The target is a transcriptional regulator of the ArsR family from Thermodesulfobacteriota.

Target sequence: MRAFIRVMKALSDPGRVKILKMLEHKSMCVCEIQSALKLAQPTVSKHLKTLEDAGLVTCRKQGLWVNYHLNETRENPYAAALLENLGDWLGDDPEVRGLLERLPHIRREDICRKS

Starting binder sequence: MSEEELTPEQREERREIRRVIKKILRQFKRRIKRARREGKSPEEIAQLKRHAKEFVDMAKLLLKKAGISFEEFKEIIEELQ

Predicted starting complex, target first:
Amino acid sequence: MRAFIRVMKALSDPGRVKILKMLEHKSMCVCEIQSALKLAQPTVSKHLKTLEDAGLVTCRKQGLWVNYHLNETRENPYAAALLENLGDWLGDDPEVRGLLERLPHIRREDICRKS
Amino acid sequence: MSEEELTPEQREERREIRRVIKKILRQFKRRIKRARREGKSPEEIAQLKRHAKEFVDMAKLLLKKAGISFEEFKEIIEELQ
Repeated sequence: MRAFIRVMKALSDPGRVKILKMLEHKSMCVCEIQSALKLAQPTVSKHLKTLEDAGLVTCRKQGLWVNYHLNETRENPYAAALLENLGDWLGDDPEVRGLLERLPHIRREDICRKS
Repeated sequence: MSEEELTPEQREERREIRRVIKKILRQFKRRIKRARREGKSPEEIAQLKRHAKEFVDMAKLLLKKAGISFEEFKEIIEELQ
């Protein structure tokens, strides 16, 4: 049952729910998530750690980037059940819809490029 | 599942689940109350209520997956409304 509690705690923060909704549509690195939510890197990293510990997200290195995506394993059955139903949640929420409309315009080359 | 079939560990887990859900729901209630006090728009308050409702729907789905009756938490969830 610790797995149940981890999922519930992960969902208590609107920012973490928004991360899940974005990852339904594309994999993202930390700086893309920072740009989308206008959050500091330590905050995003902590959110991702909480989501990962709950079994909701995982990451994979692809080239130079660590990309986060929804966890496709079913090791945590409560996380799996949530992810199967995630598409039905907040689909009509204007804030979430606005966020998802911005996703195609968030490019790591534009955000993570340093002079 | 009836409570007679629960182990001591399962009973303690149900108590902790109840505490965690109640704590989160009270946090939503406080956020909505603060938003009203601060003069937030009706739309901003509706967004907070939608998030709280979605949390309740998520909790209900996961309680069913865990074999825990929603009836155990009905009073706690109604405090939100």

All structures and binding effects described here were inferred by computation, not observed in experiments.

The mutation H51K, in the binder's second helix, reduced predicted binding. His51 had rested against the target's Pro14 and Val17, whereas the lysine variant could not be placed on the target with confidence. A flexible, charged chain was probably a poor substitute for a ring on this nonpolar patch. The starting design remained the baseline.

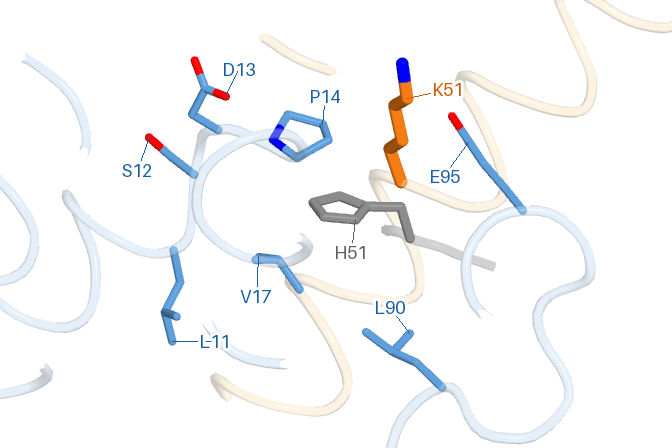
H51K near the target's Pro14 and Val17, with the old side chain in gray, the new one in orange and target residues in blue. Each close-up shows one of several predicted models, with close polar atoms joined by dashes; the text follows the consensus of the predictions, so the two can differ.

H51F, at the same position, gave a better predicted binder. Phenylalanine kept the contacts with the target's Pro14 and Val17 and extended them to Ser12 and Asp13, while the binder's Phe55 also reached Ser12. A larger, wholly nonpolar ring plausibly covered the patch more fully than histidine. This variant became the baseline.

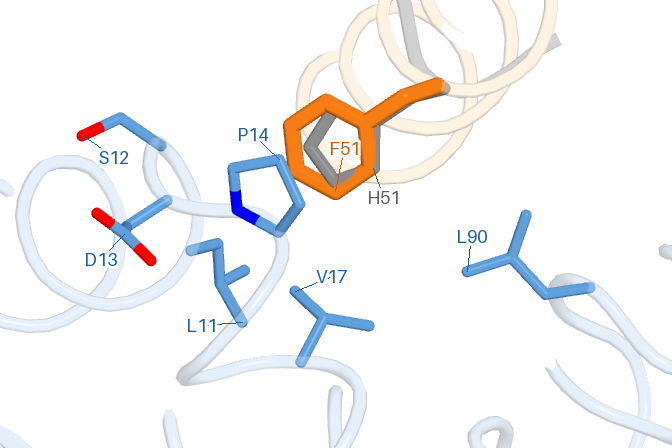
H51F beside the target's Ser12, Asp13, Pro14 and Val17.

With E16D, in the first helix, predicted binding was essentially unchanged. Glu16 had lain against the target's Met1 and Ile5, and the shorter aspartate only grazed Ile5. Elsewhere, the binder's Glu54 gained hydrogen bonds to the target's Trp89, and its Met58 lost contact with Leu11. The reach of side chain 16 seemed to matter little, and the mutation was not kept.

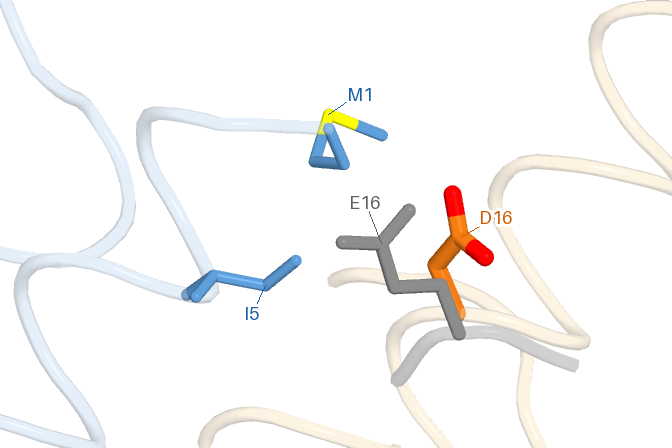
E16D alongside the target's Met1 and Ile5.

M58R, in the second helix, also left predicted affinity about the same. Methionine had touched the target's Leu11, Leu82 and Trp89. Arginine gave up Leu11 but kept the others, perhaps because its long hydrocarbon stem could stand in for methionine. The baseline retained Met58.

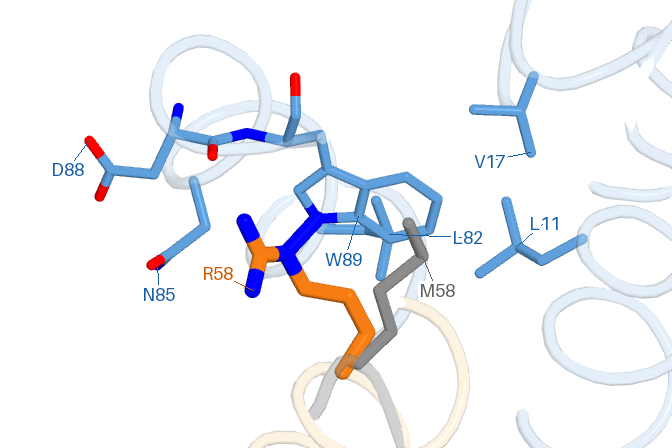
M58R near the target's Leu11, Leu82 and Trp89.

A variant combining V20L, I21D and D57N was predicted to bind far more weakly. In the baseline's first helix, Val20 had met the target's Ile5 and Lys9, and Ile21 had met Phe4; Asp57, in the second helix, had only brushed Trp89. The variant yielded no reliable model of the complex. Placing a charged aspartate against a phenylalanine ring was a plausible cause, but the mutations were not tested separately. All were discarded.

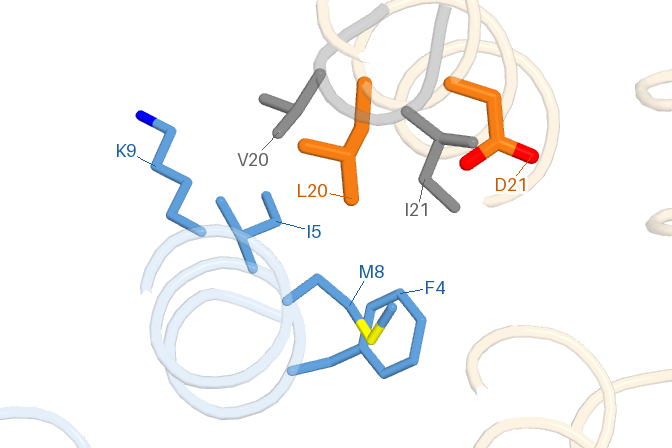
V20L and I21D facing the target's Phe4, Ile5, Met8 and Lys9.

L61Q lowered predicted affinity. Leu61, in the second helix, had leaned on the target's Asn85 and Trp89. Glutamine formed a hydrogen bond to Asn85 but no longer touched Trp89. The binder's Lys65 also lost the target's Tyr78, although its Phe51 gained Leu90. The hydrogen bond apparently did not repay the lost nonpolar contact, as often happens when the partners could bond to water instead. Leucine stayed.

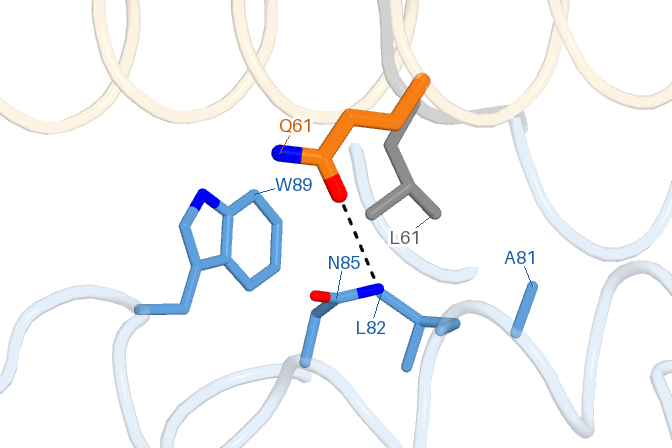
L61Q next to the target's Asn85 and Trp89.

M58A was predicted to bind more tightly. Of methionine's partners on the target, Leu11, Leu82 and Trp89, alanine kept only Trp89. Other contacts shifted as well: the binder's Gln47 gained hydrogen bonds to the target's Asp93 and Glu95, Phe51 traded Ser12 and Asp13 for Lys18, and Phe55 left Ser12. The small side chain may have let the helix settle differently, and alanine also favors helical structure. This variant became the baseline.

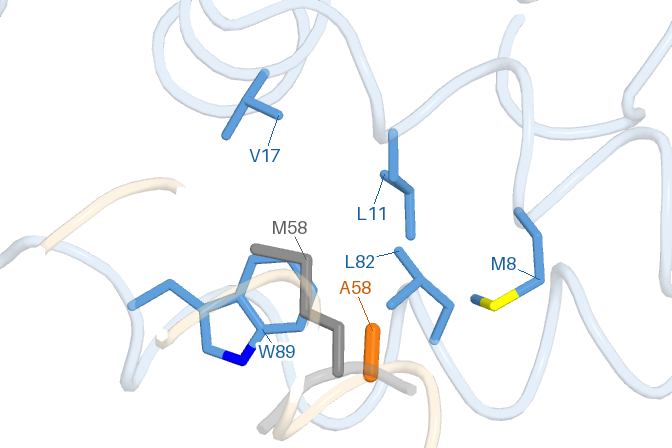
M58A near the target's Leu11, Leu82 and Trp89.

Together, E13Q, F51M and K65R made a much poorer predicted binder. Gln13, in the first helix, still touched the target's Met1, and Arg65, in the second, kept lysine's contacts with Pro77, Tyr78 and Ala81. Met51 held on to the target's Pro14, Lys18 and Leu90 but lost Val17, and the hydrogen bond from the binder's Gln47 to Asp93 disappeared. Removal of the ring at position 51 was the likeliest explanation, though this variant could not establish it. None of the mutations was kept.

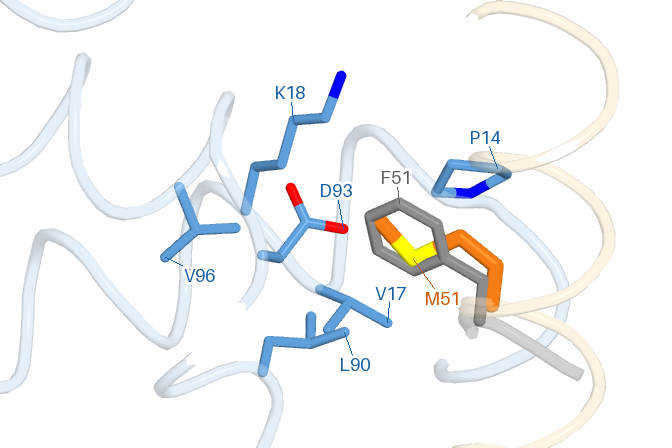
F51M among the target's Pro14, Val17, Lys18 and Leu90.

I24F, in the first helix, sharply reduced predicted binding. Phenylalanine touched the same target residues as isoleucine: Met8, Lys9 and Ser12. Nearby, the binder's Val20 lost Lys9 and its Ile21 lost Met8, while Phe55 gained Ser12 and Ala59 gained Met8. The bulky ring may have pushed the first helix out of place, but these exchanges did not clearly account for so large an effect. Ile24 was retained.

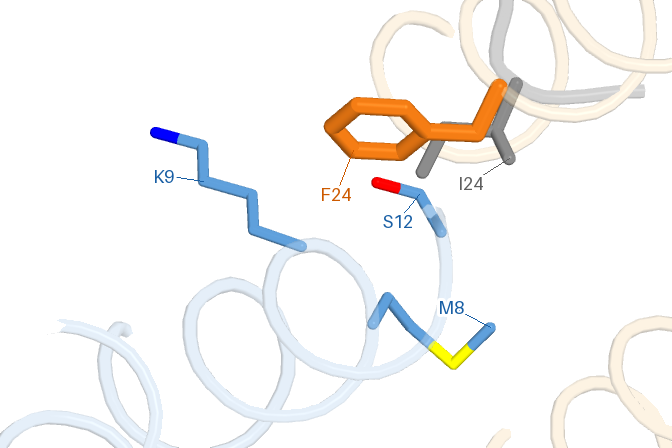
I24F opposite the target's Met8, Lys9 and Ser12.

Predicted affinity was also much lower with I21Y. Isoleucine had contacted both Phe4 and Met8 of the target, whereas tyrosine reached only Met8. The distant hydrogen bond between the binder's Gln47 and the target's Asp93 was lost too. Taken with the earlier variant containing I21D, this suggested that the site suited a compact, nonpolar side chain. The baseline did not change.

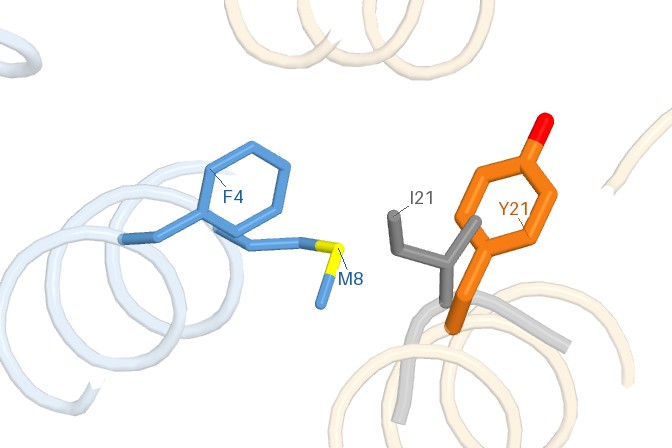
I21Y beside the target's Phe4 and Met8.

The F51V variant was predicted to bind far more weakly. Phenylalanine had spanned the target's Pro14, Val17, Lys18 and Leu90, but valine reached only Pro14. Since valine is also nonpolar, hydrophobic character alone was evidently insufficient. A broad, nonpolar ring best explained the results across histidine, lysine, methionine, valine and phenylalanine. Phe51 stayed.

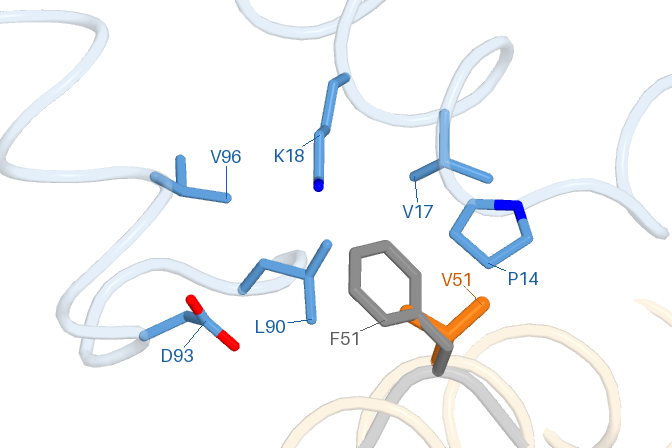
F51V with the target's Pro14, Val17, Lys18 and Leu90.

Combining E13V, A58E and A59L greatly reduced predicted binding. Val13 kept the contact with the target's Met1. Glu58 still touched Trp89 and added Leu82 and a hydrogen bond to Asn85, while Leu59 pressed against Met8, which alanine had scarcely reached. The binder's Val20 also gained Met8, and its Phe51 regained Ser12 and Asp13. Along the first helix, however, Ile17 lost the target's Met1, Val20 lost Ile5 and Ile21 lost Phe4. Added bulk on the second helix may have dislodged the first, although no single mutation could be blamed. The variant was set aside.

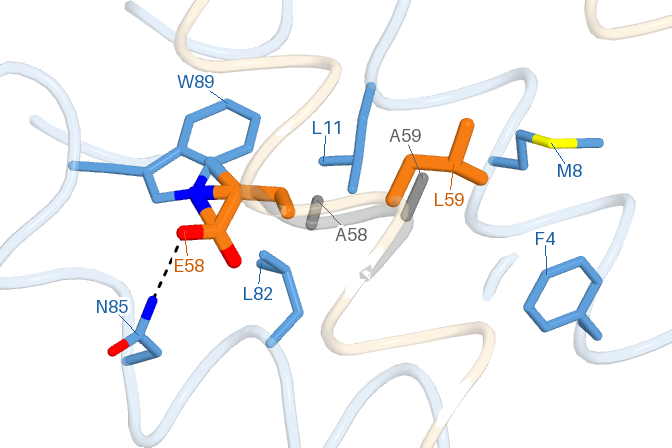
A58E and A59L near the target's Met8, Leu82, Asn85 and Trp89.

V20E made no appreciable difference to predicted binding. Valine had touched the target's Ile5 and Lys9; glutamate kept only Ile5 and formed no salt bridge with the lysine. The position was probably exposed enough to accept a charge without benefiting from it. The baseline kept Val20.

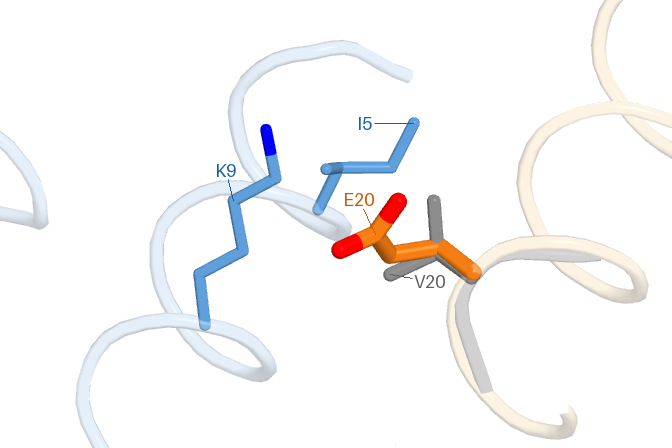
V20E next to the target's Ile5 and Lys9.

A variant carrying A58I, L61N and L62N, all in the second helix, was a far poorer predicted binder. Ala58 had touched the target's Trp89, Leu61 had touched Ala81 and Asn85, and Leu62 had nestled among Phe4, Val7, Met8 and Tyr78. After the mutations, the binder's position on the target was uncertain. Asparagine is polar and a weak helix former, so it probably suited the leucine sites badly, but isoleucine could also have contributed. The baseline stood.

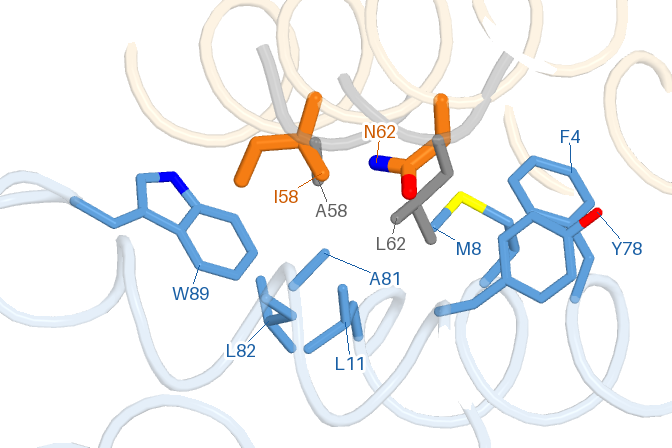
L62N and A58I amid the target's Phe4, Met8, Tyr78 and Trp89.

For L63M, also in the second helix, predicted affinity was about unchanged. Methionine touched the target's Phe4 just as leucine had, suggesting that either nonpolar chain could serve. The binder's Ile24 lost the target's Met8, Leu61 lost Ala81, and Gln47 lost its hydrogen bond to Asp93, so that bond alone was unlikely to explain the large declines in earlier variants. The mutation was not carried forward.

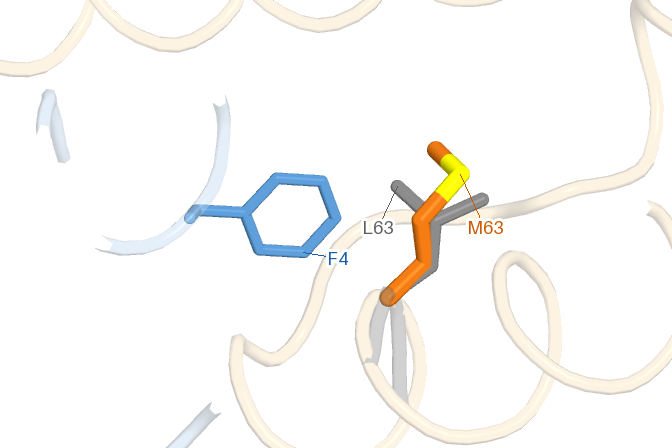
L63M beside the target's Phe4.

With F28Y, D57K and K65M together, predicted binding improved. In the first helix, Tyr28 kept phenylalanine's contact with the target's Ser12 and added a hydrogen bond to the backbone of Leu11. Asp57 had made no lasting contact, whereas Lys57 formed a salt bridge with the target's Asp88. Met65 lay against Pro77, Tyr78 and Ala81 as lysine had, but brought no charge to that largely nonpolar surface. The binder's Arg50 also gained contact with Asp92. Each mutation was chemically reasonable, though their shares of the gain were unknown. All three entered the baseline.

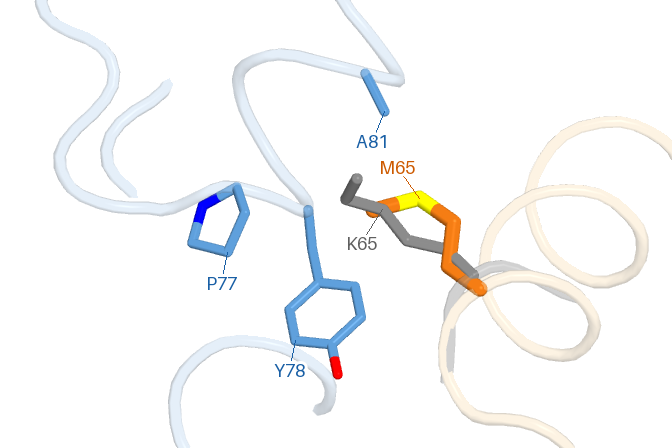
K65M against the target's Pro77, Tyr78 and Ala81.

The combination of I17L, R50F and A58S had much lower predicted affinity. Leu17, in the first helix, kept the target's Met1 and Phe4 but lost Ile5, and Ser58 touched Trp89 as alanine had. In the second helix, Arg50 had contacted Asp92 and formed a salt bridge with Asp93; phenylalanine touched Leu90 and Asp93 but could not pair with a charge. The binder's Gln47 also lost its hold on Asp93, and Glu54 lost its hydrogen bond to the backbone of Leu90. Weakened polar contacts along this acidic target loop offered a likely explanation, without isolating R50F as the cause. The variant was dropped.

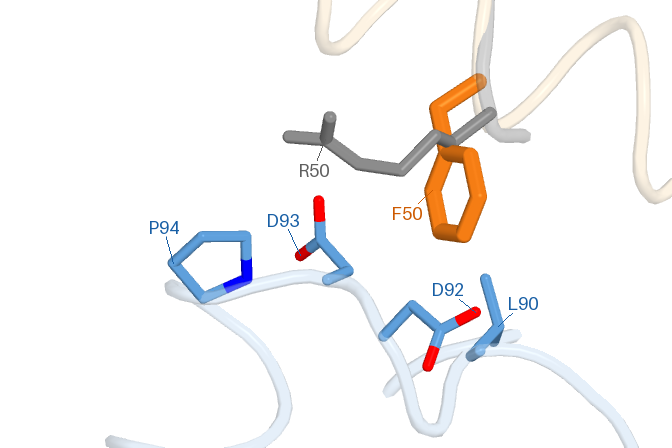
R50F near the target's Leu90, Asp92 and Asp93.

The best design overall carried F28Y, H51F, D57K, M58A and K65M. It had a confidently modelled interface and was predicted to bind far more tightly than the starting design.

Final binder sequence: MSEEELTPEQREERREIRRVIKKILRQYKRRIKRARREGKSPEEIAQLKRFAKEFVKAAKLLLKMAGISFEEFKEIIEELQ

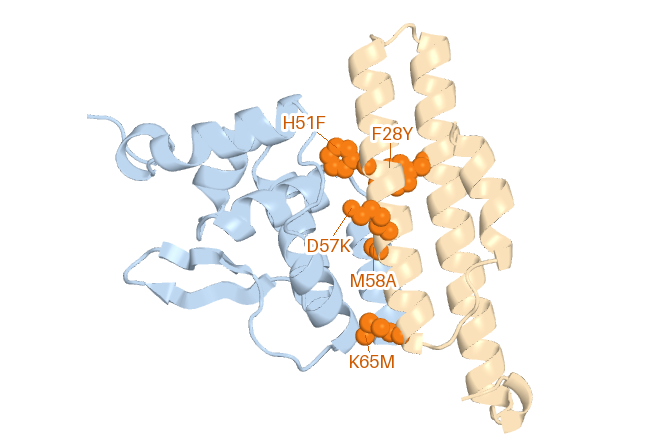
The whole final complex, with the target in pale blue, the binder in pale orange and side chains that differ from the start as orange spheres.

The predictions favored a binder with a closely fitted nonpolar face. Its Ile17, Ile21, Ile24, Phe55 and Leu62 covered the target's N-terminal stretch from Met1 to Ser12, with aliphatic side chains preferred over aromatic rings at 21 and 24. Position 51 instead called for a nonpolar ring spanning the target's Pro14, Val17, Lys18 and Leu90. Alanine was the best residue tried at 58, facing Trp89, and leucine was preferred to glutamine at 61.

Around this face, the favored design placed Arg50 and Lys57 opposite the target's Asp93 and Asp88, Tyr28 at the backbone of Leu11, and Met65 against Pro77, Tyr78 and Ala81, although none was tested alone. Binder positions 16, 20 and 63 tolerated the single substitutions tried. The predictions argued against extra bulk at 21 and 24 and against a small or charged side chain at 51. Less directly, they discouraged polar residues at 21 and 62 and removal of the positive charge at 50.